The binder covers a patch of helices and loops on a cysteine methyltransferase from Actinomycetota, where leucine and tryptophan side chains lie among many acidic residues and a few basic ones. It is a helical minibinder of 89 residues.

Target sequence: MSAPPSTSPSWRSSAGTRPRRFAVSADPERIRRIVDVLMTLDEGEVTTYGDVADVAGYPKQARHVGWILKHTDADVPWWRVVNSSGHLRAGDRRLQAELLAEEGVVVRHERIVSAPLGRFAAGP

Starting binder sequence: MEFVRFFRRLLRLASREERREILRDYRRWARPAGNAKEKRHRAASLNHWLYNHFSDEHGVEFSEEDAQLLEDFVAFLFYEDPEWLAELI

Backbone model:
């Protein structure tokens, strides 16, 4: 039985004596709001880091969304977020593409071609 | 199995304390899901977390083959033996 913090990064391991980067924030409210927005994304819905930040009330803070998607232990649909040009940006982007394809999203060469819902649903 | 040897190589990078944290986070992700889609998503999220953890904390650069081996390992844990990670750590 584990009790990891659901909104805190679990990356603060004792193996790391590394100082935390300034851009990495322990602001629980920002993390919670961004996680809340992420949890509203439906199957087949694709959005951008910037759109998530804007909706969460943190405009121009797309980097924080990216950090949260990489480090949160919350069960967020991280695969549904891409950059503004539609490129898949997860390090594990082959898995991202697989998950998206399972939801009816068309991906070619690590870029969204079309999605059932969201920013990329309006076509070109 | 090749994915087991691969994951053991990753674990050699981790301290004992880090391994305990990995096991704790794994148990959170691997708790019973309400349906197969939830289970698929949790397995994918564990994979994503492990990928980013080793990439960010240890500088691991996953080739396409390495990424597939990680996926195979996570699927084995979720599908075959959820308690096996504790035996490796």
């Amino acid at each position: 039985m584990s009790a990891p913090p659901s909104t805190s990064p679990s990356w603060r391991s004792s193996a790391g004596t590394r100082p935390r980067r300034f851009a990495v924030s322990a602001d629980p409210e920002r993390i919670r709001r961004i996680v809340d927005v992420l949890m509203t994304l439906d199957e087949g819905e694709v959005t951008t880091y910037g759109d998530v930040a804007d909706v969460a009330g943190y405009p121009k803070q797309a980097r924080h969304v990216g950090w949260i998607l990489k480090h949160t232990d919350a069960d967020v649909p991280w695969w549904r977020v891409v950059n503004s040009s539609g490129h898949l940006r997860a390090g594990d982007r082959r898995l991202q593409a697989e998950l998206l394809a399972e939801e009816g999203v068309v991906v070619r060469h690590e870029r969204i071609v079309s999605a059932p819902l969201g920013r990329f649903a309006a076509g070109p | 199995m090749e994915f087991v040897r691969f994951f053991r190589r990753l674990l050699r990078l981790a301290s004992r304390e880090e391994r305990r944290e990995i096991l704790r986070d794994y148990r959170r992700w691997a708790r019973p899901a309400g349906n197969a889609k939830e289970k698929r998503h949790r397995a994918a999220s564990l994979n994503h977390w492990l990928y980013n953890h080793f990439s960010d904390e240890h500088g691991v650069e996953f080739s396409e083959e390495d990424a597939q081996l990680l996926e195979d390992f996570v699927a084995f844990l979720f599908y075959e033996d959820p308690e096996w990670l504790a035996e490796l750590i």

All structures and binding effects here are computed, and only experiments could confirm them. Each variant carries one edit and is compared with the parent, the best design up to that point.

## Variant 1: position 28

Q: What does glutamate in place of Arg28 do on the binder's second helix?

A: Computed binding goes down sharply. Arg28 hydrogen-bonds to the backbone of target Asp73, in a loop, whereas the variant cannot be placed reliably on the target. Glutamate cannot donate that bond and is probably repelled by the acidic loop. The starting design remains the parent.

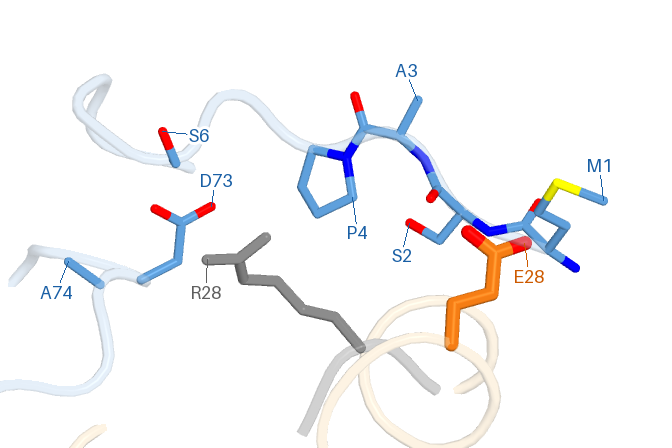
Glutamate in place of Arg28, laid onto the parent's pose near target Asp73 and Ala74, with the old side chain gray, the new one orange and target residues blue. Here and below, any dashes link polar atoms that lie close in one sampled model; the discussion ignores those that don't recur across predictions.

## Variant 2: position 28

Q: How does histidine in place of Arg28 compare?

A: It comes out ahead in the prediction. His28 keeps the hydrogen bond to the backbone of target Asp73 and also packs against that residue, suggesting that a compact donor fits this loop well. The binder shifts, bringing its Gln68 against target Arg94 and its Glu38 near the like-charged target Asp75. His28 is carried forward.

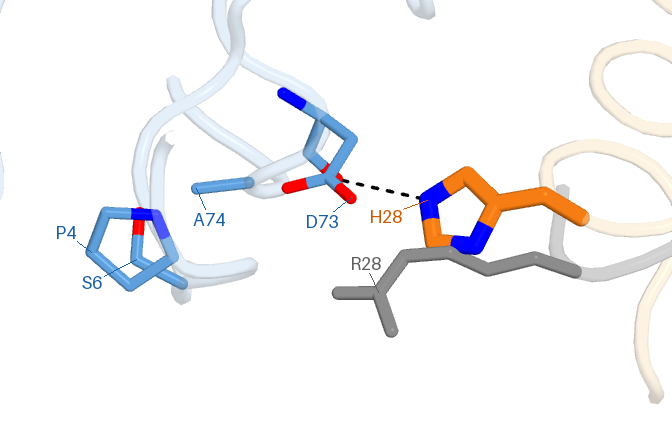
Histidine in place of Arg28, with target Asp73 and Ala74.

## Variant 3: position 48

Q: What follows from isoleucine in place of His48, on the binder's third helix?

A: The edit is predicted to destabilize the complex greatly. On the target, His48 hydrogen-bonds to Asp92 and the Leu69 backbone while resting against Trp78 and Asp92. No dependable binding arrangement emerges with isoleucine, plausibly because its branched hydrocarbon side chain can make neither hydrogen bond. His48 stays.

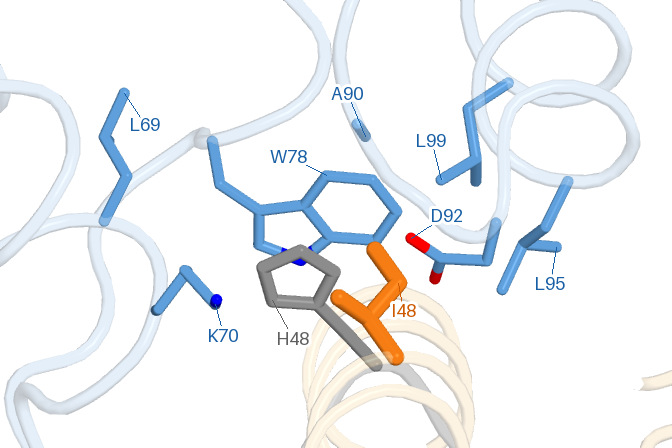
Isoleucine in place of His48, laid onto the parent's pose among target Leu69, Trp78 and Asp92.

## Variant 4: position 44

Q: How does the binder fare with tyrosine in place of Ala44?

A: It falls far behind in the prediction. Ala44, on the third helix, sits against target Leu99, and with tyrosine the binder's placement becomes uncertain. The likely reason is that the helix lies close enough here to admit a methyl group but not an aromatic ring. Alanine is kept.

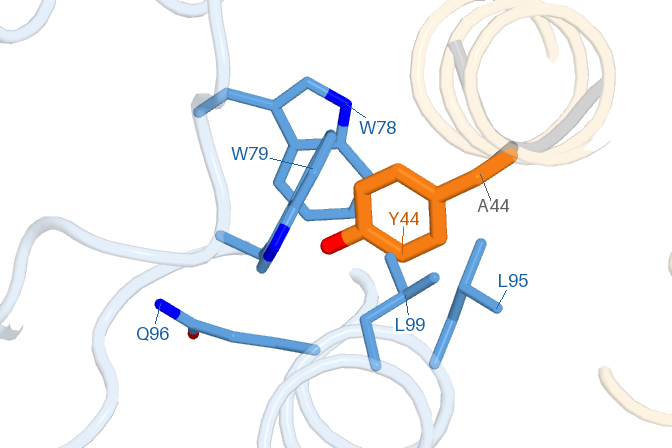
Tyrosine in place of Ala44, laid onto the parent's pose beside target Trp78, Trp79, Leu95 and Leu99.

## Variant 5: position 41

Q: What is the effect of methionine in place of His41, a turn earlier on that helix?

A: The edit is computed to be strongly unfavorable. His41 lies against target Trp79, but the variant docks differently, with Met41 against target Val55. A flexible chain may be a poor substitute for a flat ring beside the tryptophan. The parent is unchanged.

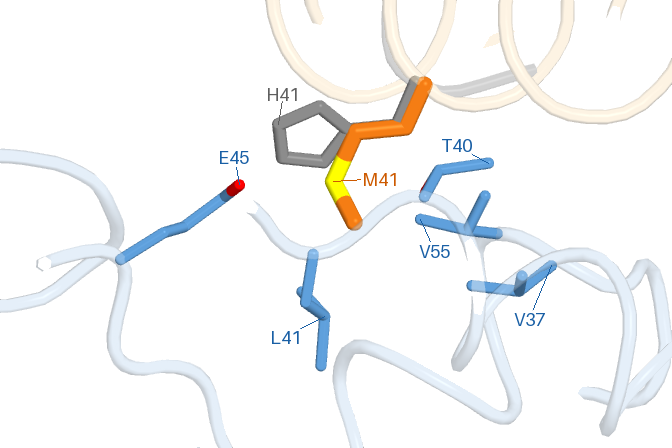
Methionine in place of His41, with the parent laid onto the new pose near target Val37, Leu41 and Val55.

## Variant 6: position 28

Q: What happens with alanine in place of the binder's His28?

A: Computed binding goes down a long way. Ala28 holds no lasting contact, so both the hydrogen bond and the packing at target Asp73 disappear. Among other changes, binder Arg42 loses its salt bridge to target Asp75, and binder His48 its packing against target Asp92. His28 seems to help seat the wider interface, and it is retained.

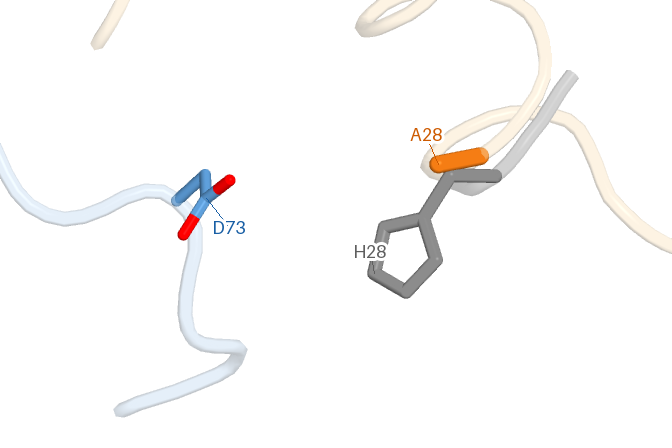
Alanine in place of His28, with target Asp73.

## Variant 7: position 41

Q: Where does arginine in place of His41 leave the binder?

A: It comes out behind in the prediction. Arg41 still meets target Trp79 and adds salt bridges to target Glu43 and Glu103, but it also approaches the positive target Arg80. The binder shifts, and its Arg42 loses the salt bridge to target Asp75. Repulsion and rearrangement may outweigh the new charge pairs. His41 stays.

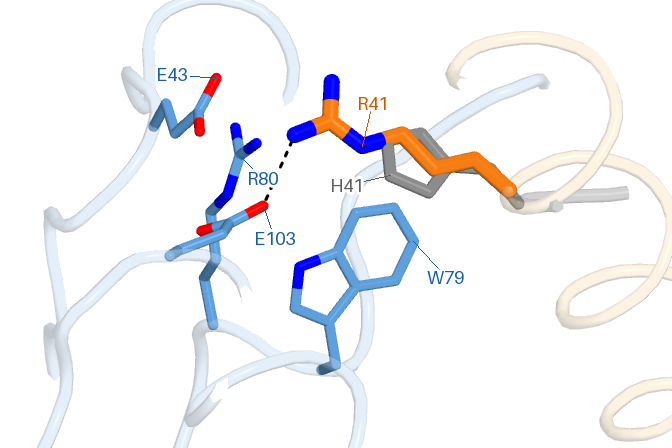
Arginine in place of His41, among target Glu43, Trp79, Arg80 and Glu103.

## Variant 8: position 51

Q: What comes of glutamate in place of Tyr51, on the binder's third helix?

A: This is predicted to destabilize the complex severely. Tyr51 covers target Gly91 and Asp92 and hydrogen-bonds to the Gly91 backbone, while Glu51 keeps only the packing against Gly91. The binder moves, and its His48 parts from target Asp92. Trading a ring and a donor for negative charge probably suits this acidic loop poorly. Tyrosine is kept.

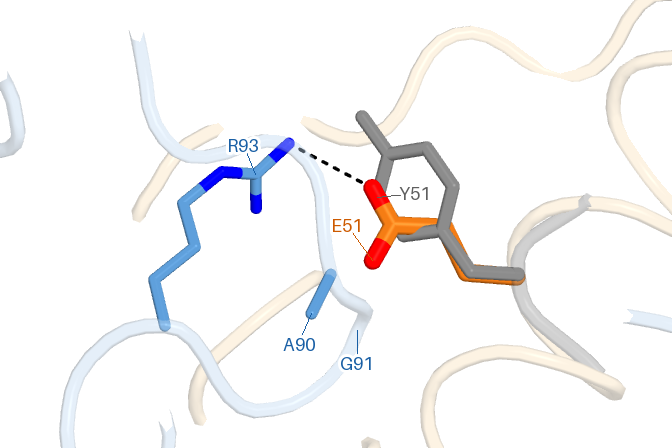
Glutamate in place of Tyr51, with target Ala90, Gly91 and Arg93.

## Variant 9: position 57

Q: How does tyrosine in place of Glu57 perform, late in the same helix?

A: Computed binding is about the same. Glu57 only grazes target Arg18, whereas Tyr57 settles against target Phe22 and His71. As the binder shifts, its Trp49 and Asp56 also reach His71, but its Arg42 separates from target Asp75 and its Gln68 from target Arg94. Gains and losses may cancel, and the edit is not adopted.

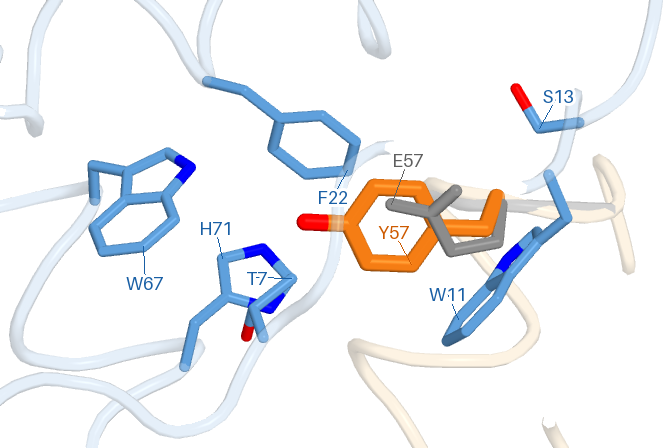
Tyrosine in place of Glu57, with target Phe22, Trp67 and His71.

## Variant 10: position 48

Q: What does phenylalanine in place of the binder's His48 bring?

A: The variant lands far behind in the prediction, with no trustworthy position on the target. Phenylalanine offers a ring, but not histidine's hydrogen bonds to target Leu69 and Asp92. Together with the isoleucine result, this suggests that hydrophobic packing alone is not enough here. His48 remains.

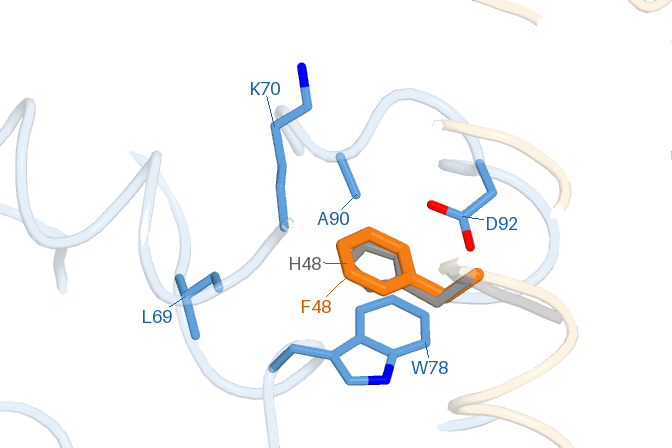
Phenylalanine in place of His48, laid onto the parent's pose near target Leu69, Trp78 and Asp92.

## Variant 11: position 21

Q: What about tyrosine in place of Glu21, on the binder's second helix?

A: Variant and parent come out level in the prediction. Both side chains lean on target Trp11, and although the binder shifts, the aromatic ring finds no additional partner. The parent keeps Glu21.

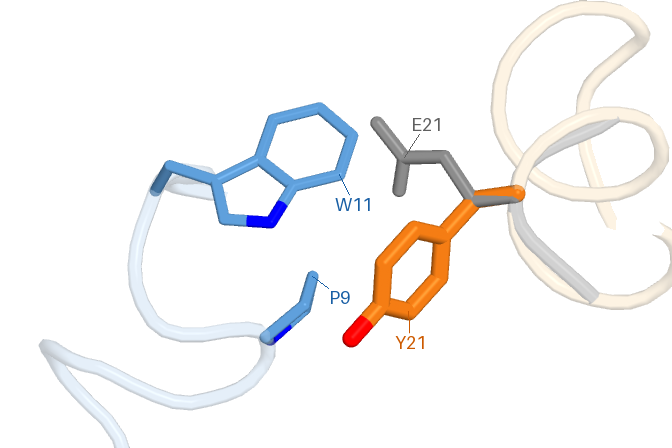
Tyrosine in place of Glu21, with target Pro9 and Trp11.

## Variant 12: position 52

Q: What results from glutamine in place of Asn52, on the binder's third helix?

A: The edit is computed to be roughly neutral. Glutamine, one methylene longer, packs against target Lys70 as asparagine does. The binder shifts and its His48 loses contact with target Asp92, so that particular contact appears dispensable. Asn52 stays.

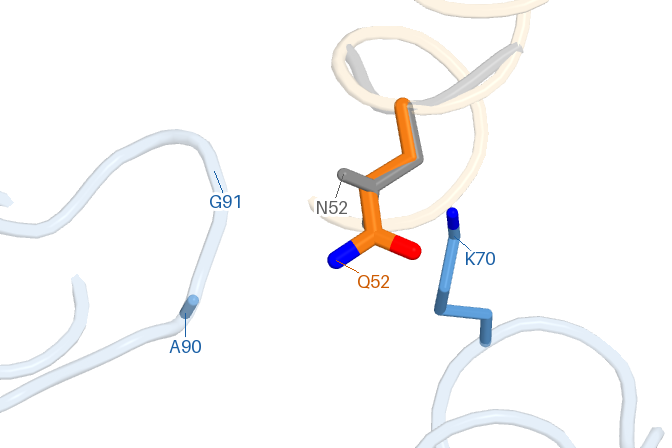
Glutamine in place of Asn52, with target Lys70, Ala90 and Gly91.

## Variant 13: position 71

Q: How does arginine in place of Glu71 fare on the binder's fourth helix?

A: Computed binding goes up. Glu71 forms a salt bridge with target Arg94 and touches target Leu95, but lies near the negative target Glu98. Arg71 instead pairs with target Asp92 and packs along Arg94 despite their shared charge. The binder shifts, its His48 leaving Asp92 and its His53 leaving target Trp11. With two target acids nearby, positive charge may be the better overall match. Arg71 joins His28 in the parent.

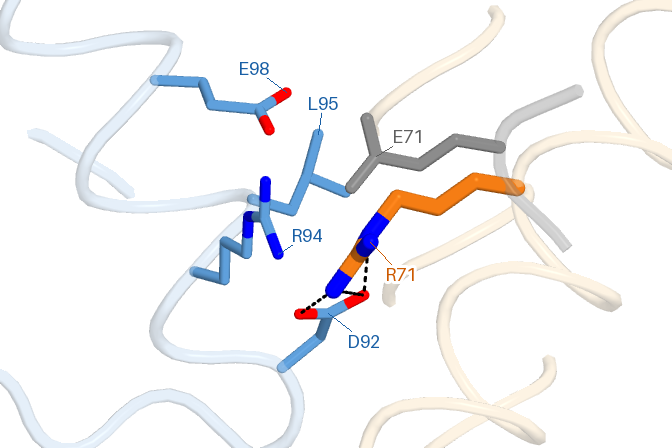
Arginine in place of Glu71, among target Asp92, Arg94, Leu95 and Glu98.

## Variant 14: position 21

Q: What happens with arginine in place of the binder's Glu21?

A: Computed binding holds about steady. In this parent, Glu21 has no persistent partner on the target, and Arg21 finds none either. The reversed charge is presumably too far from the interface to matter, and the edit is set aside.

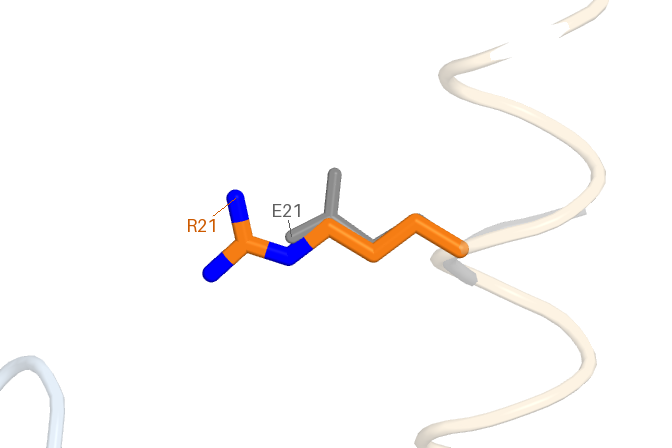
Arginine in place of Glu21, with no target residue near enough to be drawn.

## Variant 15: position 64

Q: What is the effect of valine in place of Glu64, on the binder's fourth helix?

A: The predicted stability of the complex hardly changes. Glu64 forms a salt bridge with target Arg94, while Val64 makes no regular contact. The binder shifts so that its Arg71 meets target Leu95. Either this compensates or the salt bridge contributes little. Glu64 is kept.

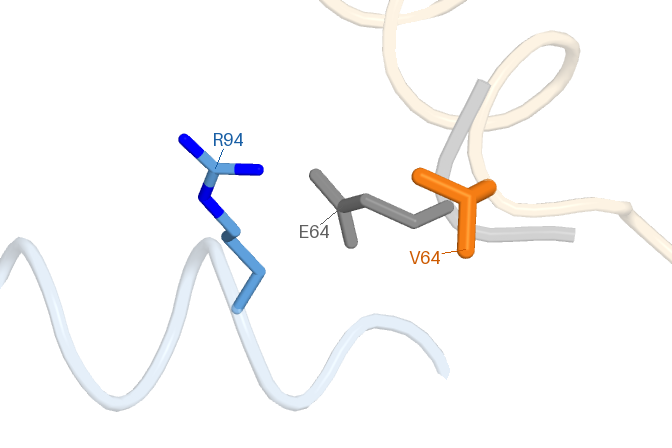
Valine in place of Glu64, with target Arg94.

## Variant 16: position 58

Q: How does serine in place of His58 compare, toward the end of the binder's third helix?

A: The two are about even in the prediction. The binder shifts, but neither side chain engages the target consistently, which probably explains why the ring is not missed. The parent stands.

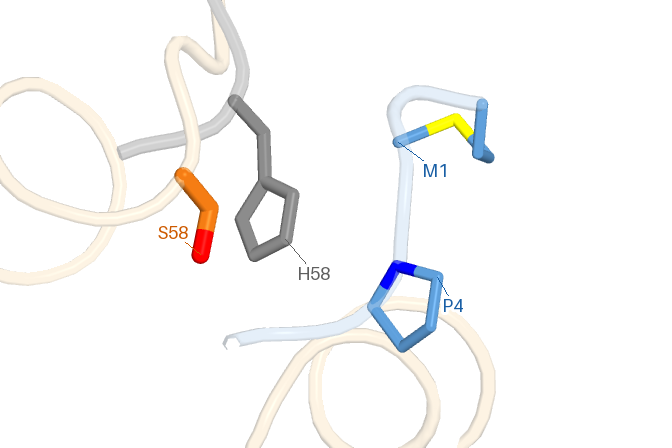
Serine in place of His58, with target Met1 and Pro4.

## The overall picture

Q: Which design ranks highest?

A: The binder with histidine in place of Arg28 and arginine in place of Glu71, which comes out far ahead of the start in the prediction and has a confidently modelled interface.

Final binder sequence: MEFVRFFRRLLRLASREERREILRDYRHWARPAGNAKEKRHRAASLNHWLYNHFSDEHGVEFSEEDAQLLRDFVAFLFYEDPEWLAELI

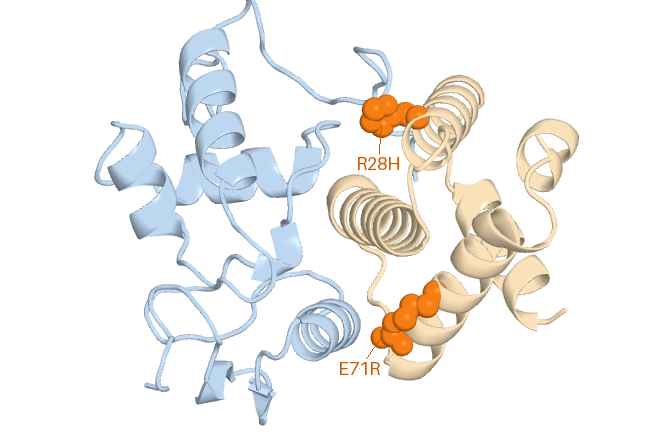
The whole final complex, with the target pale blue, the binder pale orange and the edited side chains His28 and Arg71 as orange spheres.

Q: What does this target want from a binder?

A: The predictions favor an interface built around the binder's third helix. There, His41 lies against target Trp79, a small Ala44 fits beside target Leu95 and Leu99, His48 meets target Trp78 and the Leu69 backbone, and Tyr51 covers the target loop at Gly91 and Asp92. From the second helix, His28 holds target Asp73. Binder positions 28, 48 and 51 share a pattern: a ring that both packs and hydrogen-bonds to the target's backbone.

Around this center, the predictions favor positive side chains facing the target's acids. Binder Arg71 pairs with target Asp92. The modelled complex also pairs binder Lys37 with target Glu43, binder Arg40 with target Glu98 and Glu102, and binder Arg31 and Arg42 with target Asp75, though no variant edits those positions.

The predictions disfavor glutamate at binder position 28 or 51, alanine at 28, a bulky ring at 44, purely hydrophobic side chains at 48, and methionine or arginine at 41. The edits tried at 21, 52, 57, 58 and 64 leave computed binding about where it is, so extra contacts at the edges appear to matter less than preserving the central fit.